Biochemist: How does a nanobody grip a site where a helix lies beside a strand, mixing greasy side chains with amides, arginines and backbone groups that need polar partners? That is the problem posed by this DUF1491 family protein from Alphaproteobacteria.

The target is: MLEPRLKAELLVQALLRHAQAAARAAYVTRRGDAQSGAVLVKHVGPGFRCTVFQTAFADDGARRWLPMTGDLPVAEAEADAFVARQCRYDEDLWVVEIEAPEGWSPEAP

The starting nanobody is: QVQLQESGGGLVQAGGSLRLSCAASGRIKSIYSVGWYRQAPGKERELVATITSDGITDYADSVRGRFTIARDNAKNTVYLQMNSLNPEDTAVYYCNALIDGDDEDRWGVYWGQGTQVTVSS

In silico complex, binder last:
């Protein structure tokens, strides 16, 4: 049985609320489709080293966050280029930026 | 642009009271949760109280029973009533809020610049 999926807008709100509670800077840099849009999360770590995560779903429907720029942080310009490219392909895409310590991911906010 | 501004801080004797305000201005579509934080010299910023858009409150153990958070949605303002103050409450108090601006402003976490509260013995 597949897990129910949150509406994209509610997922974004949850991400922002977790960052708020942790006293972190966070904001939407691009609004997407409120119901079914995919969500990218740009983590901005120390030294402006970044990782871009995207939602994916496992066979059981559980949400996962994949580090689309790789397992190691990249320069912010590289992360921004990746985001810009994804936005050209998907007009419904959300982008959320969160400043957080090294090793942070949306799986364990 | 969306901004938060704290006010109401000052010097007060131990046992006294203060009421802080956090006012949001600018083009605002929605204000979701609002929180008060404080930072004493040499310490990390800590959460004091939160209130959700539908009025659910929560408090740090150190202030529970002495502080009350409330919001006035018509004025886009959140208050922190601080009673039975003691010197350990001395800090800069900050508010943050999760705010959805209009189409041109970002949906995100906004912070005020802080207001000093000093409690003398």
């Amino acid at each position: 049985m597949l897990e129910p999926r949150l509406k994209a807008e509610l997922l974004v709100q949850a991400l922002l609320r977790h960052a708020q509670a942790a006293a972190r800077a966070a904001y939407v840099t691009r609004r997407g489709d409120a119901q079914s849009g995919a969500v990218l999360v740009k983590h901005v770590g120390p030294g402006f080293r970044c990782t871009v995560f995207q939602t994916a779903f496992a066979d059981d429907g559980a949400r996962r966050w994949l580090p689309m720029t790789g397992d190691l942080p990249v320069a912010e310009a590289e992360a921004d280029a990746f985001v810009a490219r994804q936005c050209r392909y998907d007009e419904d895409l959300w982008v959320v930026e969160i400043e957080a310590p090294e090793g942070w991911s949306p799986e364990a906010p | 642009q969306v901004q938060l501004q704290e006010s109401g801080g000052g010097l007060v004797q131990a046992g006294g009271s203060l009421r802080l305000s956090c006012a949001a201005s600018g083009r605002i579509k929605s204000i979701y949760s609002v929180g008060w934080y404080r930072q004493a010299p040499g310490k990390e910023r800590e959460l004091v109280a939160t209130i959700t858009s539908d009025g659910i409150t929560d408090y740090a153990d150190s202030v529970r029973g002495r502080f009350t958070i409330a919001r006035d949605n018509a004025k886009n303002t959140v208050y922190l009533q601080m009673n039975s103050l003691n010197p350990e409450d001395t800090a800069v108090y900050y508010c943050n809020a999760l705010i959805d601006g209009d189409d041109e402003d970002r949906w995100g976490v906004y912070w005020g610049q802080g207001t000093q509260v000093t409690v003398s013995s």

Structural biologist: All effects on binding here are estimated from modeled structures, and none has been tested experimentally. Numbering runs sequentially along each chain, without an antibody scheme. The binder's CDR1 meets the target helix at Gln13 and Gln20, while its CDR3 covers Leu16 and forms backbone hydrogen bonds with the target strand at Ala26 and Val28.

Biochemist: What happens with Asp100→Thr, Arg106→Ile and Gly108→Phe in the binder's CDR3?

Structural biologist: This mutant is predicted to be very harmful, so the starting design stays. There, Asp100 forms a salt bridge with target Arg31, Arg106 rests on target Tyr27, and Gly108 grazes the site. The mutant cannot be placed reliably, so lost charge pairing and crowding by phenylalanine are only possible causes.

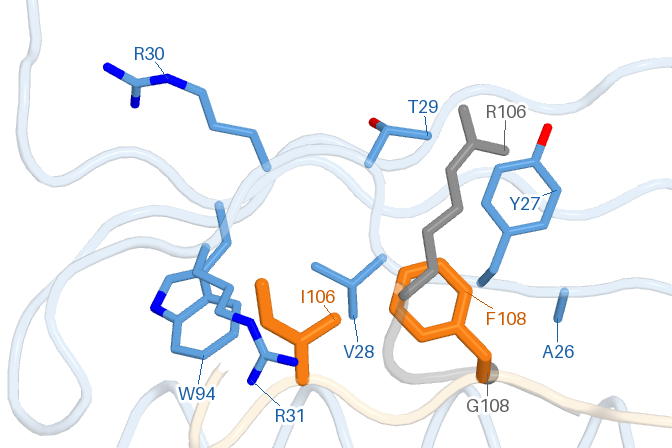
Arg106→Ile and Gly108→Phe are overlaid on the earlier pose near target Ala26, Tyr27 and Val28, with old side chains gray, new ones orange and target residues blue. The close-ups each come from a single predicted structure, whose polar contacts are dashed; the description keeps to bonds found in a majority of the models.

Biochemist: And Thr52→Asn in CDR2, with Gly101→Leu and Val109→Pro in CDR3?

Structural biologist: They are predicted to be very harmful too, and are dropped. No dependable pose emerges. Of the original residues, only Val109 has steady contacts, including a backbone hydrogen bond with target Ala26. Proline lacks an amide hydrogen and may break that pairing.

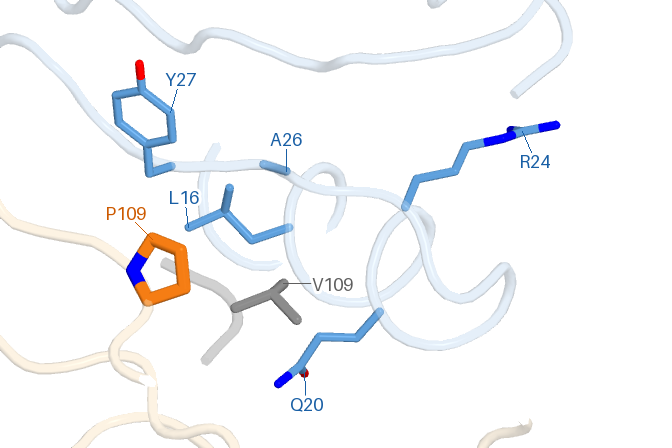
Val109→Pro is shown with target Leu16, Gln20 and Ala26.

Biochemist: What about Ser33→Tyr in CDR1, with Gly101→Ser?

Structural biologist: The pair is predicted to be strongly harmful and is not kept. Ser33 hydrogen-bonds to target Gln20 through both backbone and side chain, whereas Gly101 has no regular partner. A bulky ring may not fit where serine does, though the mutant's placement is too uncertain to tell.

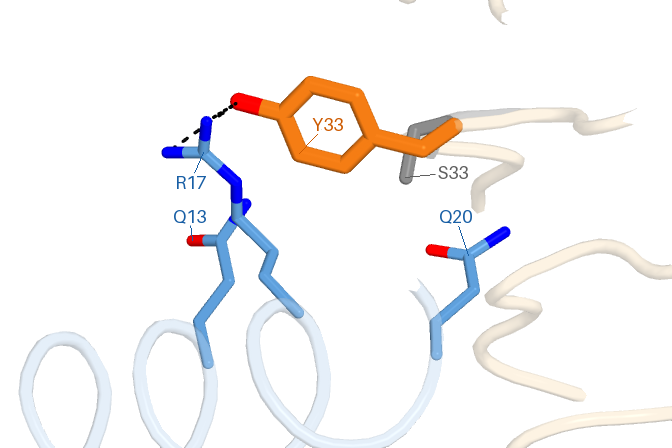
Ser33→Tyr appears beside target Gln13, Arg17 and Gln20.

Biochemist: How do Asp100→Asn and Asp102→Phe in CDR3 fare?

Structural biologist: They are predicted to be harmful, leaving the start as the best design so far. The salt bridge from Asp100 to target Arg31 becomes a hydrogen bond, and position 102 loses its faint contact with that arginine. Removing negative charges near a positive side chain plausibly explains the cost.

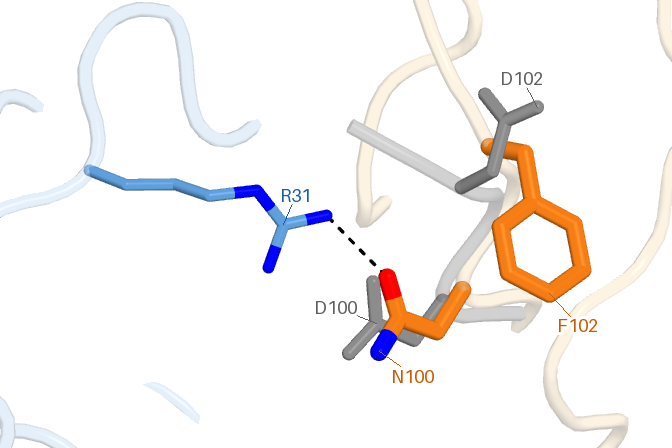
Asp100→Asn and Asp102→Phe are drawn with target Arg31.

Biochemist: What of Val34→Thr in CDR1 and Trp107→Met in CDR3?

Structural biologist: This mutant is predicted to be helpful, and both mutations carry forward. Position 34 only brushes target Gln20, before and after. Methionine keeps the packing on target Leu16 and Val28 and the backbone bond to Val28, but gives up tryptophan's contacts with target Glu9, Val12, Gln13 and Trp94. Binder Asp100 also ends up near the like-charged target Glu9, so the contacts don't explain the gain.

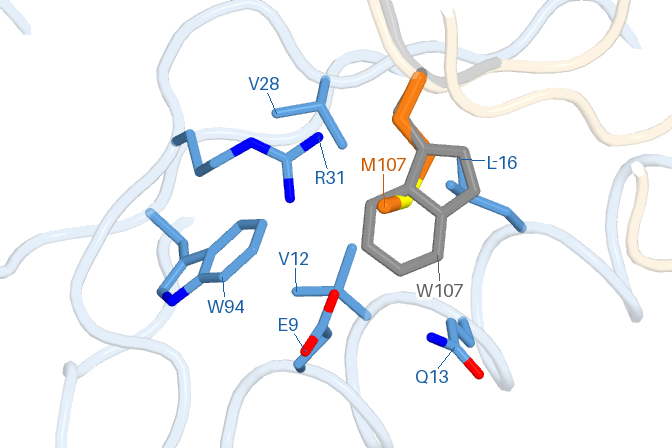
Trp107→Met is shown among target Glu9, Val12, Gln13, Leu16, Val28 and Trp94.

Biochemist: From there, what do Met107→Tyr and Val109→Ile do?

Structural biologist: Together they are predicted to be helpful, giving a new best design so far. Tyr107 reaches target Trp94 as well as Leu16 and Val28. Ile109 adds target Ala19 and Ala26 to valine's packing on Gln20. Both backbone bonds persist, and binder Asp100 is no longer close to target Glu9. Fuller packing between helix and strand probably contributes, though neither mutation can take the credit alone.

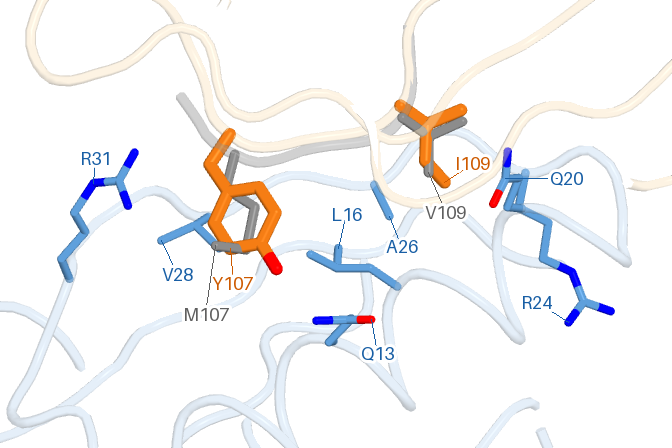
Met107→Tyr and Val109→Ile appear with target Leu16, Gln20, Ala26 and Val28.

Biochemist: And Ser33→Gly with Tyr107→Arg?

Structural biologist: That combination is predicted to be very harmful and is discarded. Gly33 retains only the backbone bond to target Gln20, and binder Asn96 loses its bond to that residue's backbone. Arg107 gains a salt bridge to target Glu9 and a hydrogen bond to Gln13, but leaves target Trp94 and sits near the positive Arg31. The new polar contacts apparently cannot cover those costs.

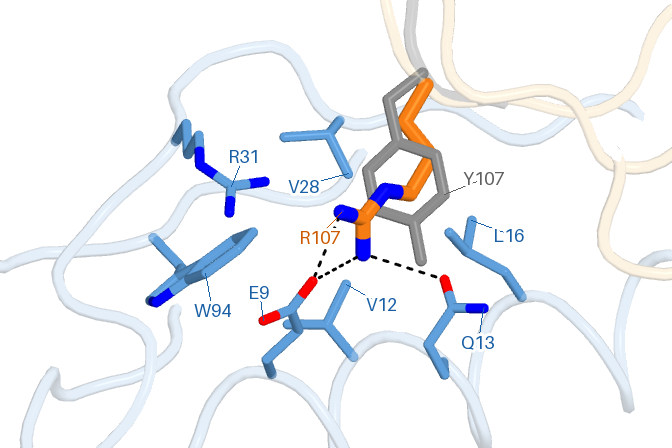
Tyr107→Arg is drawn with target Glu9, Gln13, Arg31 and Trp94.

Biochemist: What about Asp102→Leu with Tyr107→Glu?

Structural biologist: These are predicted to be harmful, so neither stays. Glu107 forms a salt bridge with target Arg31 and still lies against Leu16 and Val28, but it loses target Trp94. Leu102 lacks aspartate's light touch on Arg31. The ring's packing may be worth more than the added charge pair.

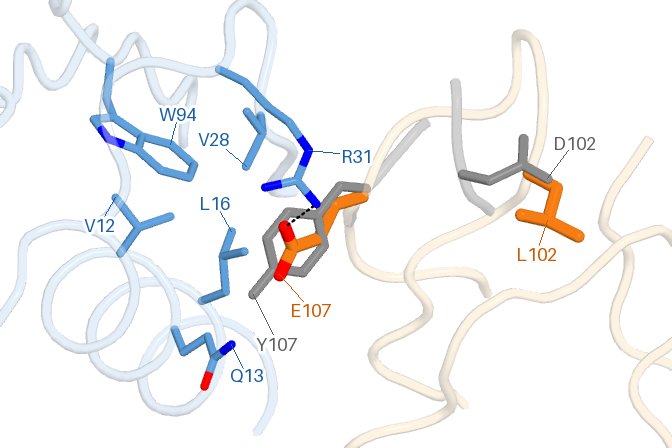
Tyr107→Glu and Asp102→Leu are shown with target Leu16, Val28, Arg31 and Trp94.

Biochemist: How does the binder take Asp102→Ile, Arg106→His and Gly108→Ile?

Structural biologist: The trio is predicted to be severely harmful and is set aside. Beforehand, Asp102 skims target Arg31, Arg106 leans on target Tyr27, and Gly108 skims target Ala26 and Tyr27. A branched residue replacing glycine could distort the paired backbone, but there is no trustworthy pose to confirm it.

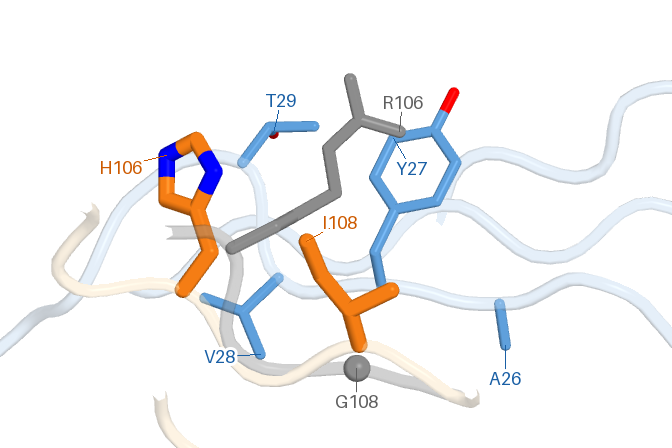
Arg106→His and Gly108→Ile appear beside target Ala26, Tyr27, Val28 and Thr29.

Biochemist: And Ser33→Gly with Gly108→Asp?

Structural biologist: This is also predicted to be very harmful, and the best design so far stands. Glycine removes the hydroxyl that bonds to target Gln20, while aspartate adds bulk and charge where the binder passes target Ala26 and Tyr27. Either could matter, since the binding geometry is unresolved.

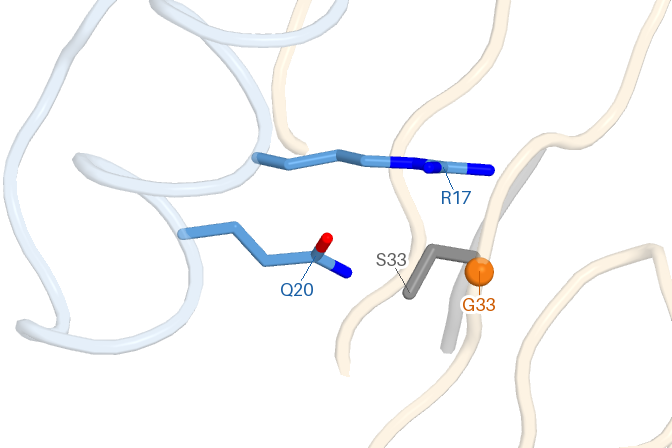
Ser33→Gly is drawn with target Arg17 and Gln20.

Biochemist: What comes of Gly35→Arg in CDR1, plus Asn96→Gln and Tyr107→Glu in CDR3?

Structural biologist: They are predicted to be highly harmful and go no further. Arg35 presses on target Gln20 and Ala21, where glycine hardly reached Gln20. Gln96 preserves asparagine's contacts with Gln20, and Glu107 again trades target Trp94 for a salt bridge to Arg31. The binder shifts, however, and its Tyr32 leaves target Gln13. Accommodating the long arginine might cause that movement.

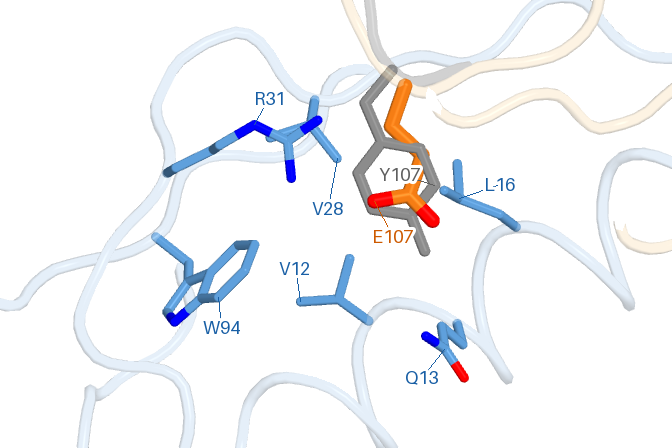
Tyr107→Glu is shown among target Leu16, Val28, Arg31 and Trp94.

Biochemist: Suppose Gly35→Arg comes with Ile109→Ser instead?

Structural biologist: Again the mutant is predicted to be very harmful, and it is dropped. It has no convincing pose. Serine would probably forfeit isoleucine's packing on target Ala19, Gln20 and Ala26, while arginine would put a large charged group beside Gln20.

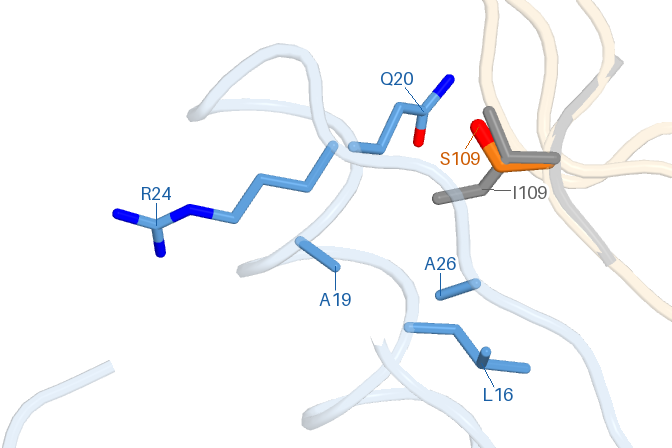
Ile109→Ser is overlaid on the earlier pose near target Ala19, Gln20 and Ala26.

Biochemist: What about Tyr32→Trp and Ser33→Ile, both in CDR1?

Structural biologist: The pair is predicted to be strongly harmful, so it is not retained. Trp32 lies against target Gln13 as tyrosine did. Ile33 keeps the backbone bond to target Gln20 but cannot make serine's side-chain bond, and binder Asn96 loses its bond to the Gln20 backbone. The thinner polar network is a likely cause.

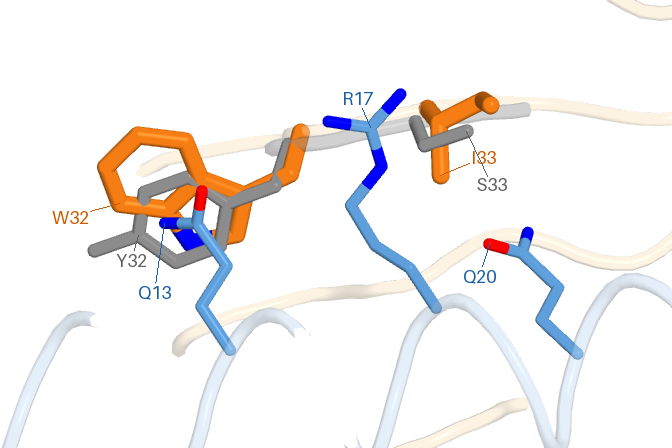
Ser33→Ile and Tyr32→Trp appear with target Gln13, Arg17 and Gln20.

Biochemist: And Tyr32→Ile and Gly35→Leu, with Asp105→Glu in CDR3?

Structural biologist: This mutant is predicted to be helpful and becomes the best design so far. Ile32 maintains the contact with target Gln13, Leu35 settles against target Gln20, and Glu105 just reaches target Arg31, where aspartate had no steady partner. Binder Tyr37 gains a hydrogen bond to the backbone of target Ala21, although binder Asn96 loses its packing on Gln20 and its bond to that residue's backbone. Leucine may fill space that glycine left empty, but its effect is not isolated.

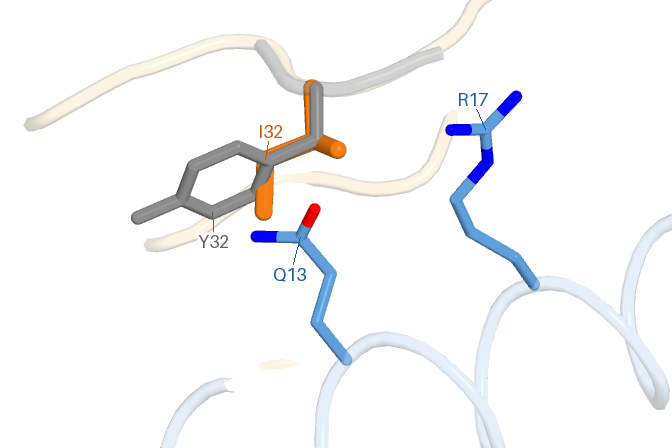
Tyr32→Ile is drawn beside target Gln13 and Arg17.

Biochemist: What follows from Leu98→Met, Arg106→Gln and Tyr107→Ser in CDR3?

Structural biologist: As a set they are predicted to be very harmful, and none is kept. In the best design so far, Leu98 covers target Leu16 and Arg17, Arg106 meets target Tyr27, and Tyr107 touches target Leu16, Val28, Arg31 and Trp94. Little serine could hardly replace that ring, though without a reliable pose this remains an inference.

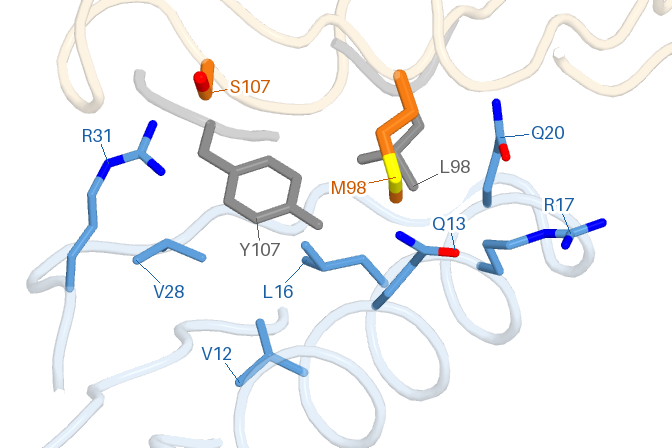
Tyr107→Ser and Leu98→Met are overlaid on the earlier pose near target Leu16, Arg17, Val28 and Arg31.

Biochemist: How about Arg106→Lys and Ile109→Val?

Structural biologist: They are predicted to be harmful and are left behind. Lysine still rests on target Tyr27. Valine keeps the contact with target Gln20 and the backbone bond to Ala26, but stops packing against Ala19 and Ala26. That suggests isoleucine's extra carbon is useful, although lysine may share the blame.

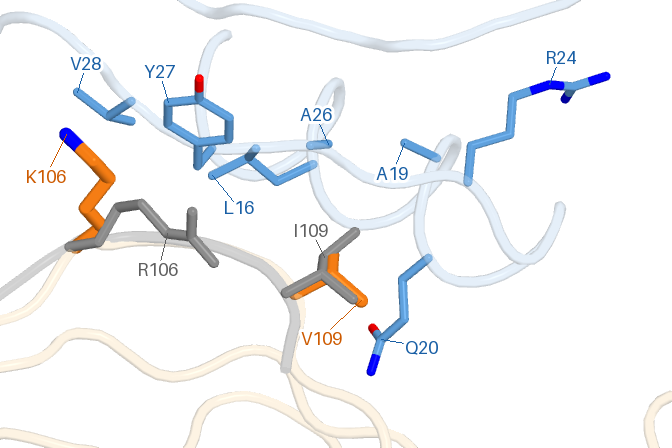
Ile109→Val and Arg106→Lys are shown with target Ala19, Gln20, Ala26 and Tyr27.

Biochemist: And Leu35→Gln with Ile109→Phe?

Structural biologist: This mutant is predicted to be very harmful, so nothing changes hands from the best design so far. Leu35 and Ile109 both lie against target Gln20, and their replacements yield no credible pose. Glutamine may be too polar for its spot, or phenylalanine too large for the space by target Ala19 and Ala26.

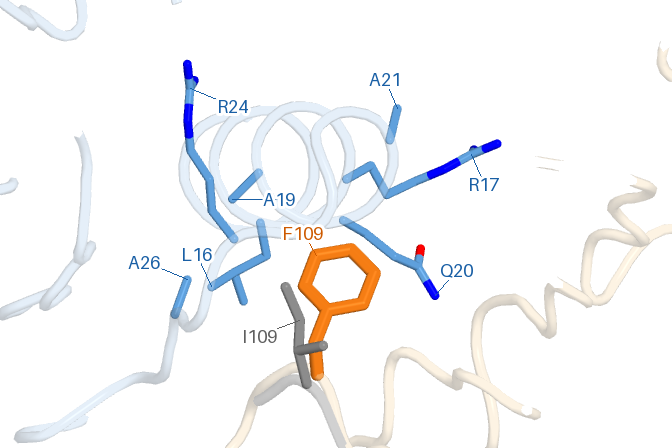
Ile109→Phe is overlaid on the earlier pose near target Ala19, Gln20 and Ala26.

Biochemist: Which design comes out best overall?

Structural biologist: The one carrying Tyr32→Ile, Val34→Thr, Gly35→Leu, Asp105→Glu, Trp107→Tyr and Val109→Ile. It is predicted to be far better than the start, and its interface is modeled with confidence.

Its sequence is: QVQLQESGGGLVQAGGSLRLSCAASGRIKSIISTLWYRQAPGKERELVATITSDGITDYADSVRGRFTIARDNAKNTVYLQMNSLNPEDTAVYYCNALIDGDDEERYGIYWGQGTQVTVSS

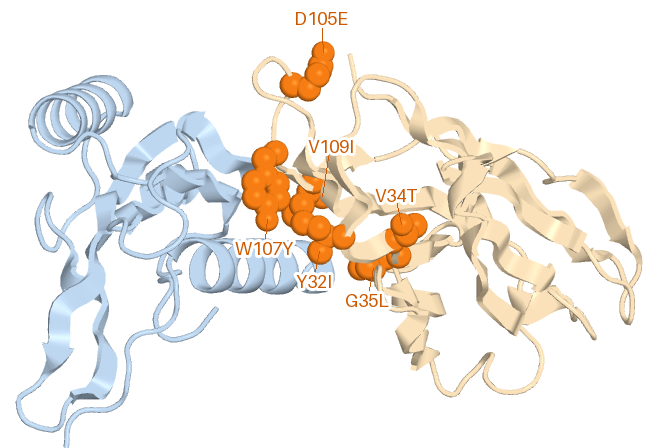
The final complex has the target in pale blue and the binder in pale orange, with side chains that differ from the start as orange spheres.

Biochemist: So what does this target want from a binder?

Structural biologist: The predictions favor a CDR3 whose backbone pairs with target Val28 and Ala26 through positions 107 and 109. Tyrosine at 107 and isoleucine at 109 supply packing between strand and helix. Around them, the favored binder keeps Leu98 on target Leu16 and Arg17, Arg106 on target Tyr27, and an acidic Asp100 opposite target Arg31.

They also favor surrounding target Gln20 with small hydrogen-bonding partners, binder Ser33 and Asn96, beside a nonpolar Leu35. Binder Ile32 covers target Gln13, while framework Tyr37 bonds to the target's backbone and framework Trp111 rests on target Ala23.

The modeled outcomes argue against replacing binder Ser33 or Gly108, removing the negative charges at 100 and 102, or placing arginine or glutamine at 35. The same goes for charged residues or serine at 107, and proline, serine or phenylalanine at 109. Because these mutations come in combinations, each individual warning is an inference.